Scientist: The target is bacterial small ribosomal subunit protein bS16: MVKIRLTRVGAKNKPAYRIVAMDSREPRDGKHLEILGFYDPKTDPATIQLKEERILYWLSQGAQPTDTVLSILKRYGVWDKFLAMKKSAKSSA

The starting nanobody, numbered sequentially like the target, is: QVQLQESGGGLVQAGGSLRLSCAASGRISSIDSMGWYRQAPGKERELVATILSSGQPIYADSVRGRFTIARDNAKNTVYLQMNSLNPEDTAVYYCNANIEIIGSPLFTPYWGQGTQVTVSS

Co-folded model of the target and the binder:
Amino acid sequence: MVKIRLTRVGAKNKPAYRIVAMDSREPRDGKHLEILGFYDPKTDPATIQLKEERILYWLSQGAQPTDTVLSILKRYGVWDKFLAMKKSAKSSA
Amino acid sequence: QVQLQESGGGLVQAGGSLRLSCAASGRISSIDSMGWYRQAPGKERELVATILSSGQPIYADSVRGRFTIARDNAKNTVYLQMNSLNPEDTAVYYCNANIEIIGSPLFTPYWGQGTQVTVSS
């Protein structure tokens, strides 16, 4: 199973995060499948960078975002796009 | 650095049509997705349509079959053709684009200032 999760980067006491697609069988610090974005909560406003098309691809393949990633995807509109994409595939006539 | 300029909003009678445009300008390397959200007074912002760099469109149920989204990658511009408009389509429409600027390999979301669409009966 593929997860979409944060992995910490940056200096000690200066956390920033990559958003990554990762096989759930890998250790938390193991190899990721793809880097999908960057999140730095230390800036005001927080820095957010998303490879939106790639995130949508992994979600469509059944990847499961962690609660924190899901919150980010909702805040920045990606989750709404995913839901619309699913409805489009289901309700095509 | 990057600006999204919306145009094409206005007042139209029910059953009519409008075409929205949004041009991205600045030091742009590439654009991931482009699209439109809308917000009516007292309601939450909602997705209208988005179009991926692949050309795949994604539409909200409420607009599917009436609205058509297209993008012109040479002009970094997204268009929304809105047909068969009804009063429930009245809202401020916001352009949204996920943009990689020159010198940075990361996509950043950008938003326009919004354009008013008003559909009268």
């Amino acid at each position: 199973m593929v997860k979409i999760r944060l992995t910490r980067v940056g200096a000690k006491n200066k956390p920033a995060y990559r958003i990554v697609a990762m096989d759930s069988r890998e250790p938390r610090d193991g190899k990721h499948l793809e880097i999908l974005g960057f999140y730095d909560p230390k800036t005001d406003p927080a820095t957010i960078q998303l490879k939106e098309e790639r995130i949508l691809y992994w979600l469509s393949q059944g990847a499961q975002p962690t609660d924190t990633v899901l919150s980010i995807l909702k805040r920045y509109g990606v989750w709404d796009k995913f839901l619309a994409m699913k409805k489009s595939a289901k309700s095509s006539a | 650095q990057v600006q999204l300029q919306e145009s094409g909003g206005g007042l139209v009678q029910a059953g009519g049509s409008l075409r929205l445009s949004c041009a991205a300008s600045g030091r742009i390397s590439s654009i991931d997705s482009m699209g439109w959200y809308r917000q009516a007074p007292g309601k939450e912002r909602e997705l209208v349509a988005t179009i991926l760099s692949s050309g795949q469109p994604i539409y909200a149920d409420s607009v599917r079959g009436r609205f058509t989204i297209a993008r012109d990658n040479a002009k970094n511009t997204v268009y929304l053709q809105m047909n068969s408009l009804n009063p429930e389509d009245t809202a401020v429409y916001y352009c949204n684009a996920n943009i990689e600027i020159i010198g940075s390999p990361l996509f950043t979301p950008y938003w326009g200032q919004g354009t008013q669409v008003t559909v009268s009966s």

All structures and binding outcomes here are computed predictions, untested by experiment.

In the binder's CDR2, Leu52 rests against target Glu53 and Leu56, and Ser53 hydrogen-bonds to that glutamate. Say whether Leu52Phe + Ser53Pro raises binding.

Colleague: It doesn't; it lowers predicted binding. Phe52 also reaches target Glu52, but Pro53 only grazes target Glu53. Proline has neither a hydroxyl nor a backbone NH, and the lost hydrogen bonds may outweigh the extra packing.

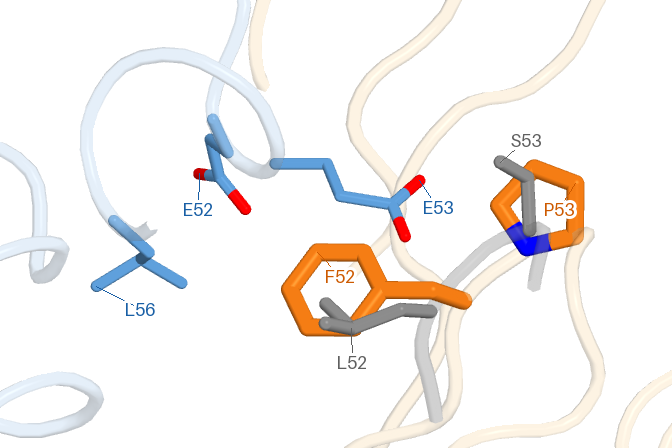
Leu52Phe + Ser53Pro beside target Glu52, Glu53 and Leu56, with old side chains gray, new ones orange and target residues blue. Each close-up shows one of several predicted models, with close polar atoms joined by dashes; only those that persist from model to model count as bonds in the text.

Scientist: CDR1's Asp32 hydrogen-bonds to the backbone of target Glu52 and Glu53. In CDR3, Pro105 has no stable contact and Phe107 leans on target Lys51. Hypothetically, would Asp32Glu + Pro105Glu + Phe107Tyr make binding worse or better?

Colleague: Better, as modelled, so this becomes the running best. Glu32 keeps those bonds and packs against both glutamates, Tyr107 bonds backbone to backbone with target Leu50, and Glu105 finds no partner. Binder Ser33 gains a hydrogen bond to target Lys81, and framework Tyr37 and Arg45 reach target Gly77 and Arg75. The binder may sit more snugly, though no single change can be credited.

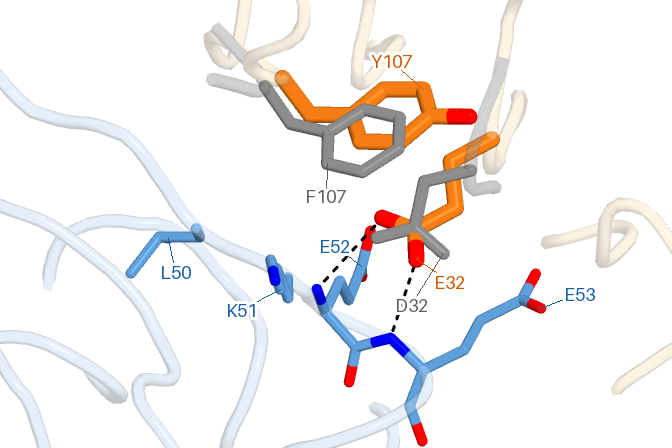
Asp32Glu + Phe107Tyr beside target Leu50, Lys51, Glu52 and Glu53.

Scientist: Binder Leu52 now touches target Glu53, and CDR3's Asn98 hydrogen-bonds to target Leu50's backbone. I wonder whether Leu52Arg + Asn98His makes a weaker binder.

Colleague: Not weaker; stronger in the prediction, and both changes carry forward. Arg52 forms a salt bridge with target Glu53 and reaches target Met85, while His98 trades the hydrogen bond for packing on target Glu52. A positive charge plausibly suits this acidic patch.

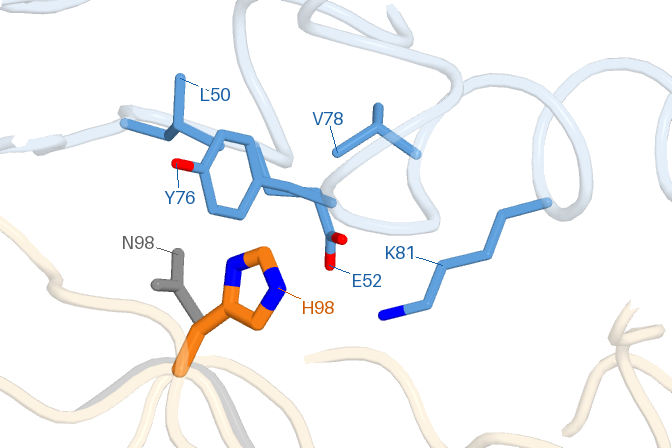
Asn98His amid target Leu50, Glu52, Tyr76, Val78 and Lys81.

Scientist: Binder Ser53 retains a backbone hydrogen bond to target Glu53, while CDR3's Ser104 has no steady partner. Where does Ser53Thr + Ser104Ile stand against the running best?

Colleague: About level in predicted binding, so the running best stays. Neither new residue holds a contact, suggesting that this hydrogen bond contributes little.

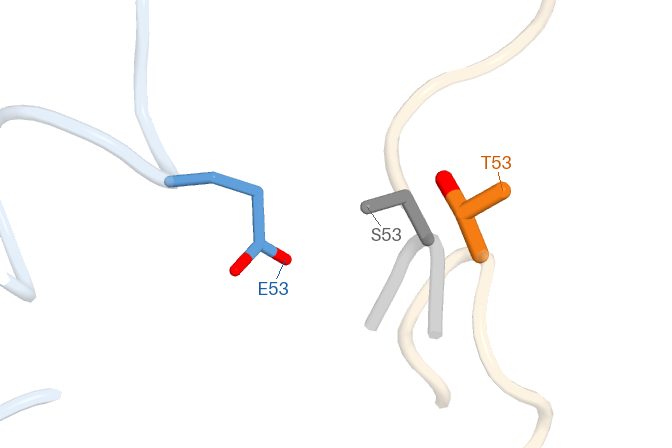
Ser53Thr beside target Glu53.

Scientist: Binder Arg52 bridges to target Glu53, CDR2's Ile58 lies against target Ala84 and Met85, and CDR3's Pro109 against target Ile48 and Tyr76. Does Arg52His + Ile58Tyr + Pro109Trp reduce binding?

Colleague: Yes, predicted binding falls sharply, and no reliable complex emerges. Histidine probably cannot replace the salt bridge, and large rings may crowd two already occupied sites.

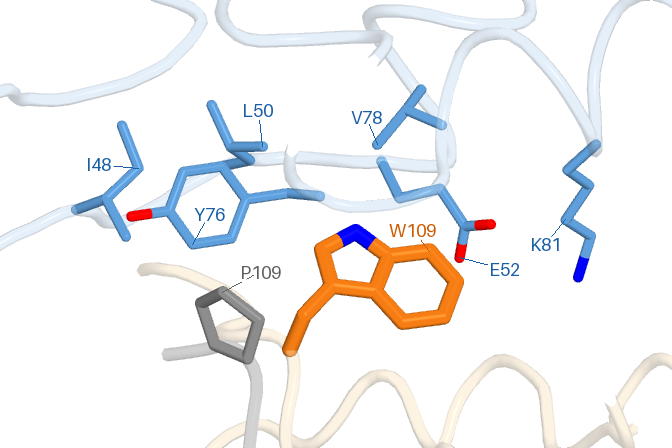
Pro109Trp amid target Ile48, Leu50, Glu52, Tyr76, Val78 and Lys81.

Scientist: Binder Ser53 has its backbone bond to target Glu53, and CDR3's Ile101 has no lasting contact. Say whether Ser53Lys + Ile101Val raises binding.

Colleague: It does in the model, giving a new running best. Lys53 lies against target Glu53, Val101 meets target Gln49, and binder Glu105 now forms a salt bridge with target Lys51. Lysine may suit the acidic surroundings even without a bridge of its own, and the smaller valine may let CDR3 settle closer.

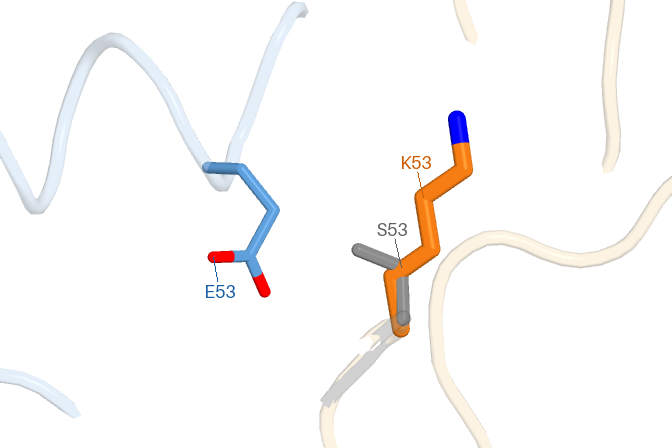
Ser53Lys beside target Glu53.

Scientist: CDR1's Ser33 hydrogen-bonds to target Glu52 and Lys81, and CDR3's Leu106 rests on target Gln49 and Lys51. Would Ser33Asn + Leu106Ile be worse or better?

Colleague: Far worse by prediction, with the binder's placement uncertain. Both changes look mild, but asparagine may not fit serine's bonding geometry, and isoleucine branches closer to the backbone than leucine.

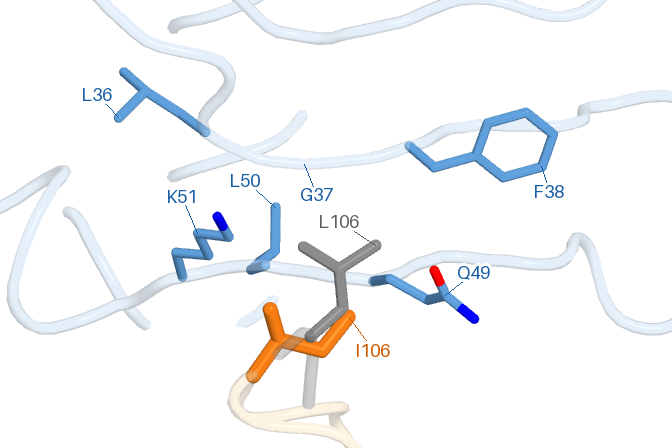
Leu106Ile amid target Leu36, Gly37, Phe38, Gln49, Leu50 and Lys51.

Scientist: Binder Lys53 touches target Glu53, CDR2's Tyr59 brushes target Ala84, and CDR3's Thr108 brushes target Ile48 and Gln49. Might Lys53Met + Tyr59Ser + Thr108Ile make a weaker binder?

Colleague: Yes, a much weaker one, as computed. None of the new residues holds a contact. Framework Leu47 also loses target Asp80 and Lys81, and binder Arg52 stops packing on target Glu53, suggesting that the whole binder shifts.

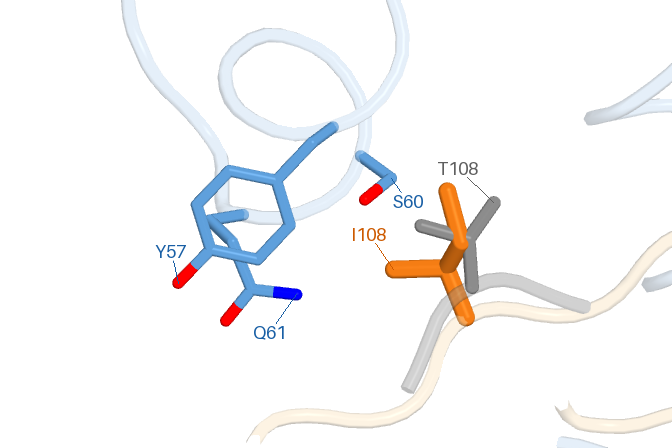
Thr108Ile near target Tyr57, Ser60 and Gln61, with the old binder overlaid on the new pose.

Scientist: Binder Ser33 bonds to target Glu52 and Lys81, CDR3's Asn96 skims that lysine, and binder Val101 touches target Gln49. Where does Ser33Tyr + Asn96Tyr + Val101Thr stand?

Colleague: Far behind the running best, without a dependable predicted arrangement. Two tyrosines replacing small residues around target Lys81 could overfill the space.

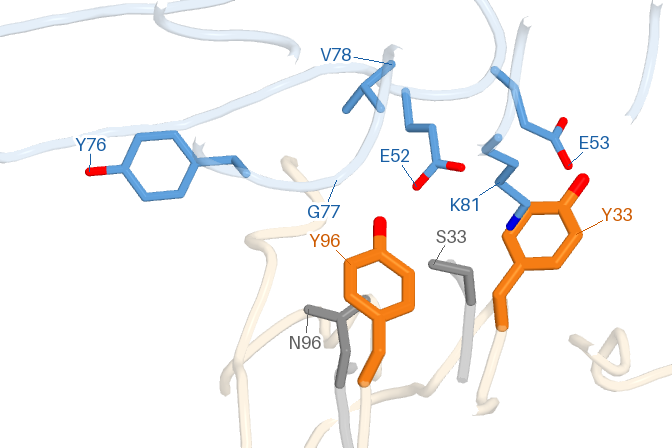
Ser33Tyr + Asn96Tyr amid target Glu52, Glu53, Tyr76, Gly77, Val78 and Lys81.

Scientist: In CDR3, Glu105 pairs with target Lys51, Leu106 covers target Gln49 and Lys51, and Tyr107 bonds to target Leu50. Does Glu105Gly + Leu106Val + Tyr107Ser reduce binding?

Colleague: Yes, the predicted drop is large. Ser107 keeps the backbone bond, but the salt bridge disappears, Val106 reaches only target Gln49, and binder Val101 loses its contact. Backbone pairing apparently needs support from side chains.

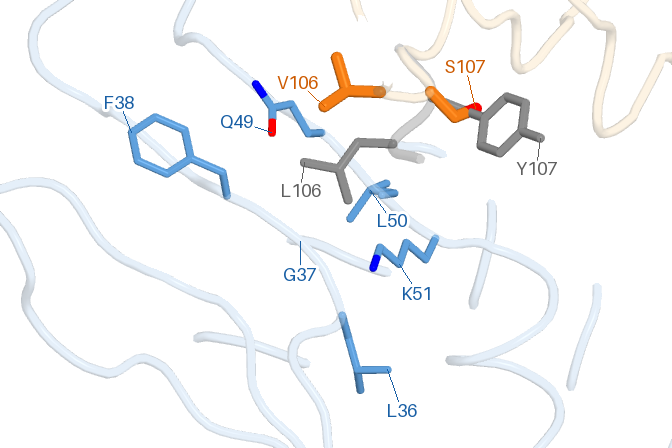
Leu106Val + Tyr107Ser beside target Leu36, Gly37, Phe38, Gln49, Leu50 and Lys51.

Scientist: Binder Ile58 sits on target Ala84 and Met85, binder Asn96 grazes target Lys81, and binder Leu106 meets target Gln49 and Lys51. Say whether Ile58Val + Asn96Tyr + Leu106Arg raises binding.

Colleague: It doesn't; predicted binding plunges, and no trustworthy complex forms. Arginine could repel target Lys51, though trimmed packing at binder position 58 or crowding at 96 might also be responsible.

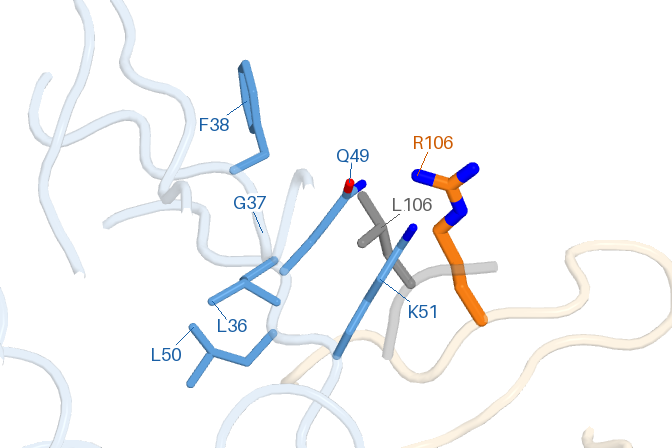
Leu106Arg amid target Leu36, Gly37, Phe38, Gln49, Leu50 and Lys51.

Scientist: Binder Arg52 and His98 engage target Glu53 and Glu52 respectively, while binder Leu106 touches target Gln49 and Lys51. Would Arg52Ser + His98Ser + Leu106Phe be worse or better?

Colleague: Worse, in the prediction. Phe106 spreads across target Ile35 to Gly37 and Gln49 to Lys51, but the serines make little contact and binder Glu32 lets go of target Glu52. The broader packing seemingly cannot repay the losses at the acidic patch.

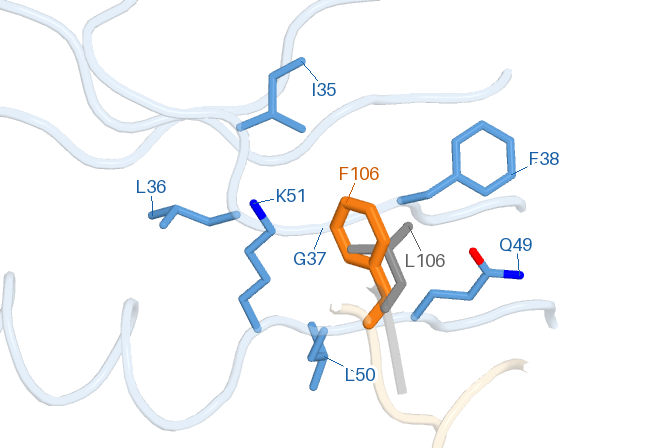
Leu106Phe amid target Ile35, Leu36, Gly37, Phe38, Gln49, Leu50 and Lys51.

Scientist: Binder Ser33 links target Glu52 and Lys81, and binder Val101 rests on target Gln49. I wonder whether Ser33Asp + Val101Ile weakens the binder.

Colleague: Yes, greatly in the model, leaving its position unresolved. Earlier designs docked with Ile101, so suspicion falls on aspartate, which may repel target Glu52 and cannot donate serine's hydrogen bond.

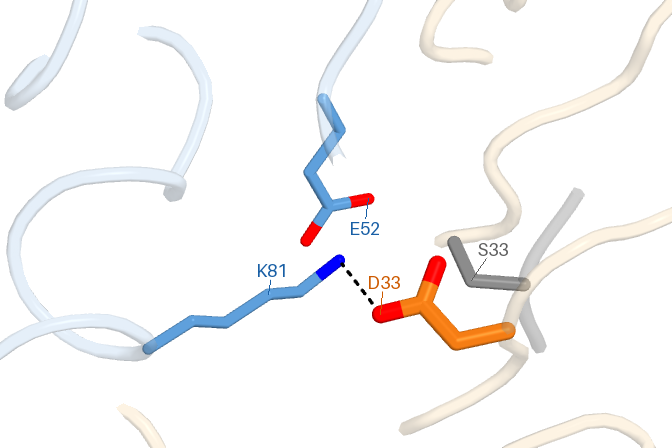
Ser33Asp beside target Glu52 and Lys81.

Scientist: Binder Arg52 contacts target Glu53 and Met85, while binder Tyr59 and Asn96 lightly touch target Ala84 and Lys81 respectively. Where does Arg52Tyr + Tyr59Phe + Asn96Phe stand?

Colleague: Far behind the running best in predicted binding, with no convincing docking. Tyrosine cannot form the salt bridge, and a ring at binder position 96 may again be too bulky.

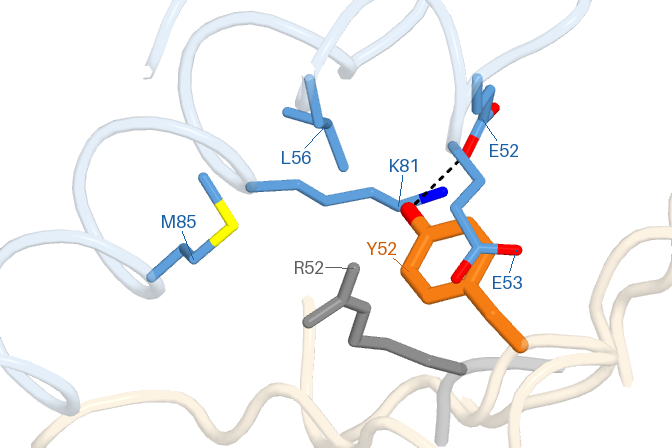
Arg52Tyr amid target Glu52, Glu53, Leu56, Lys81 and Met85.

Scientist: Binder Val101 touches target Gln49, and binder Tyr107 pairs with target Leu50's backbone. Does Val101Leu + Tyr107Arg reduce binding?

Colleague: Yes, steeply, according to the prediction. Arg107 preserves the backbone bond, but Leu101 loses contact and binder Glu105 parts from target Lys51. A positive charge near that lysine, or extra bulk at 101, may unsettle CDR3.

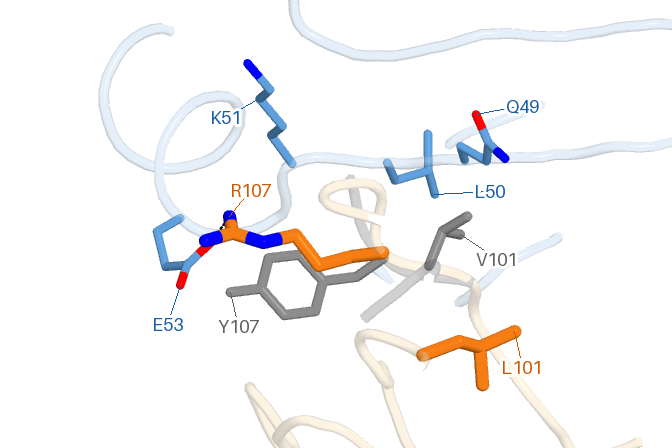
Val101Leu + Tyr107Arg beside target Gln49, Leu50, Lys51 and Glu53.

Scientist: Binder Leu106 lies on target Gln49 and Lys51, and binder Pro109 on target Ile48 and Tyr76. Say whether Leu106Asp + Pro109Phe raises binding.

Colleague: It doesn't; predicted binding is far lower and the docking unreliable. Despite the nearby lysine, aspartate gives up leucine's nonpolar surface, while phenylalanine may not fit proline's compact site.

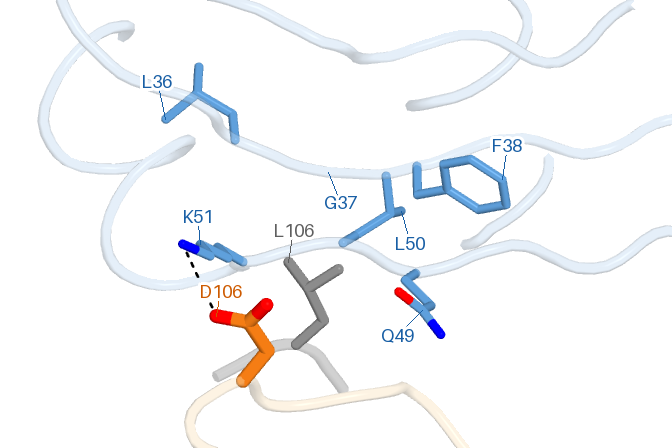
Leu106Asp amid target Leu36, Gly37, Phe38, Gln49, Leu50 and Lys51.

Scientist: Binder Val101 meets target Gln49, and binder Thr108 skims target Ile48 and Gln49. Would Val101Gln + Thr108Arg be worse or better?

Colleague: Much worse, as modelled. Gln101 finds no stable partner, and Arg108 only brushes the target. Binder His98 gains a hydrogen bond to target Glu52, but the salt bridge to target Lys51 goes, perhaps because longer side chains displace CDR3.

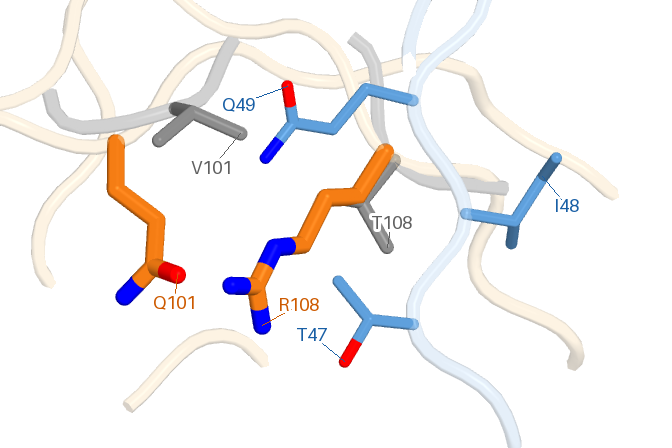
Val101Gln + Thr108Arg beside target Thr47, Ile48 and Gln49.

Scientist: Binder Arg52 pairs with target Glu53, and binder His98 presses on target Glu52. Might reverting both, Arg52Leu + His98Asn, make a weaker binder?

Colleague: Yes, far weaker in the prediction. Asn98 regains its bond to target Leu50, but Leu52 scarcely reaches target Glu53, and binder Lys53, Val101 and Glu105 lose their contacts. Those contacts seem to depend on arginine, histidine or both.

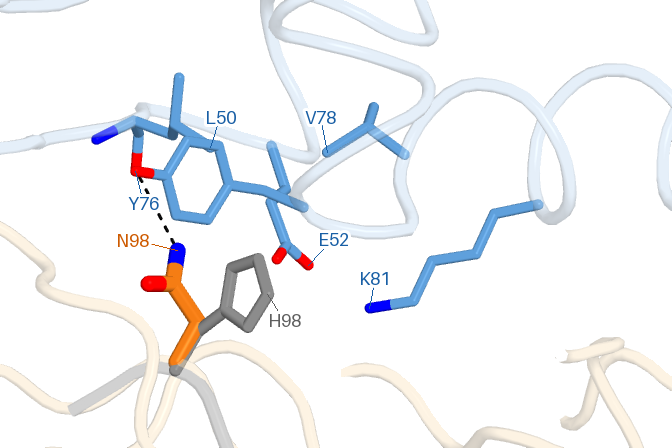
His98Asn amid target Leu50, Glu52, Tyr76, Val78 and Lys81.

Scientist: Binder Tyr59 grazes target Ala84, and binder Glu105 bridges to target Lys51. Where does Tyr59Gly + Glu105Tyr stand?

Colleague: Behind the running best in predicted binding. Gly59 still grazes the alanine, but Tyr105 holds no contact and binder Val101 slips off target Gln49. The missing salt bridge is a likely cause, though glycine could also loosen CDR2.

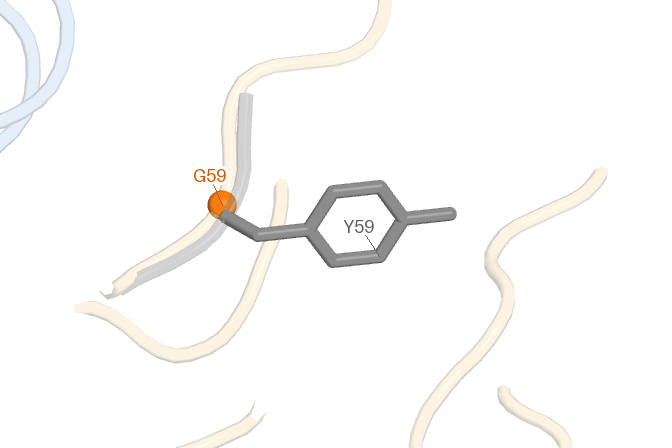
Tyr59Gly, with no target residue close enough to draw.

Scientist: Which design is best overall, and what does this target want?

Colleague: The best carries Asp32Glu + Leu52Arg + Ser53Lys + Asn98His + Ile101Val + Pro105Glu + Phe107Tyr. It has a confidently modelled interface and is predicted to bind far better than the start: QVQLQESGGGLVQAGGSLRLSCAASGRISSIESMGWYRQAPGKERELVATIRKSGQPIYADSVRGRFTIARDNAKNTVYLQMNSLNPEDTAVYYCNAHIEVIGSELYTPYWGQGTQVTVSS

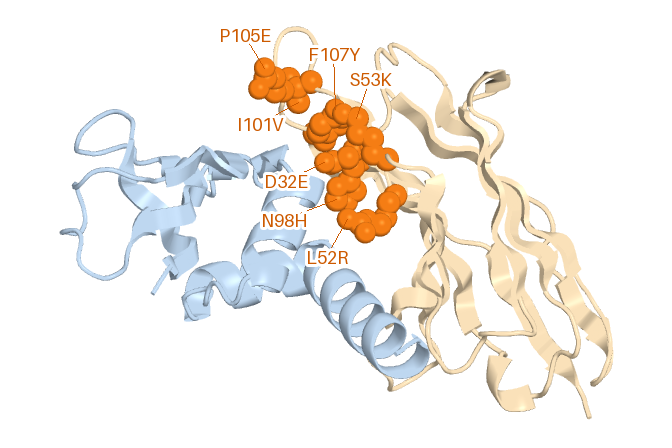
The final complex, target pale blue and binder pale orange, with side chains that differ from the start as orange spheres.

Colleague: Around the target's acidic Glu52 and Glu53, the predictions favor positive Arg52 and Lys53 on the binder, with His98 packing alongside, Glu32 bonding to the target's backbone, and a small Ser33 linking target Glu52 and Lys81.

Along target Ile48 to Lys51, they favor a CDR3 with compact Val101 and Pro109, negative Glu105, nonpolar Leu106, and Tyr107 pairing through its backbone. Binder Ile58 covers target Ala84 and Met85, while framework Tyr37, Arg45, Leu47 and Trp111 hold the stretch from target Lys74 to Lys81.

They disfavor replacing binder Ser33, putting rings at 96 or 109, removing the charges at 52 or 105, and adding charge at 106 or 107. Because every variant combines changes, each preference for a single position remains an inference.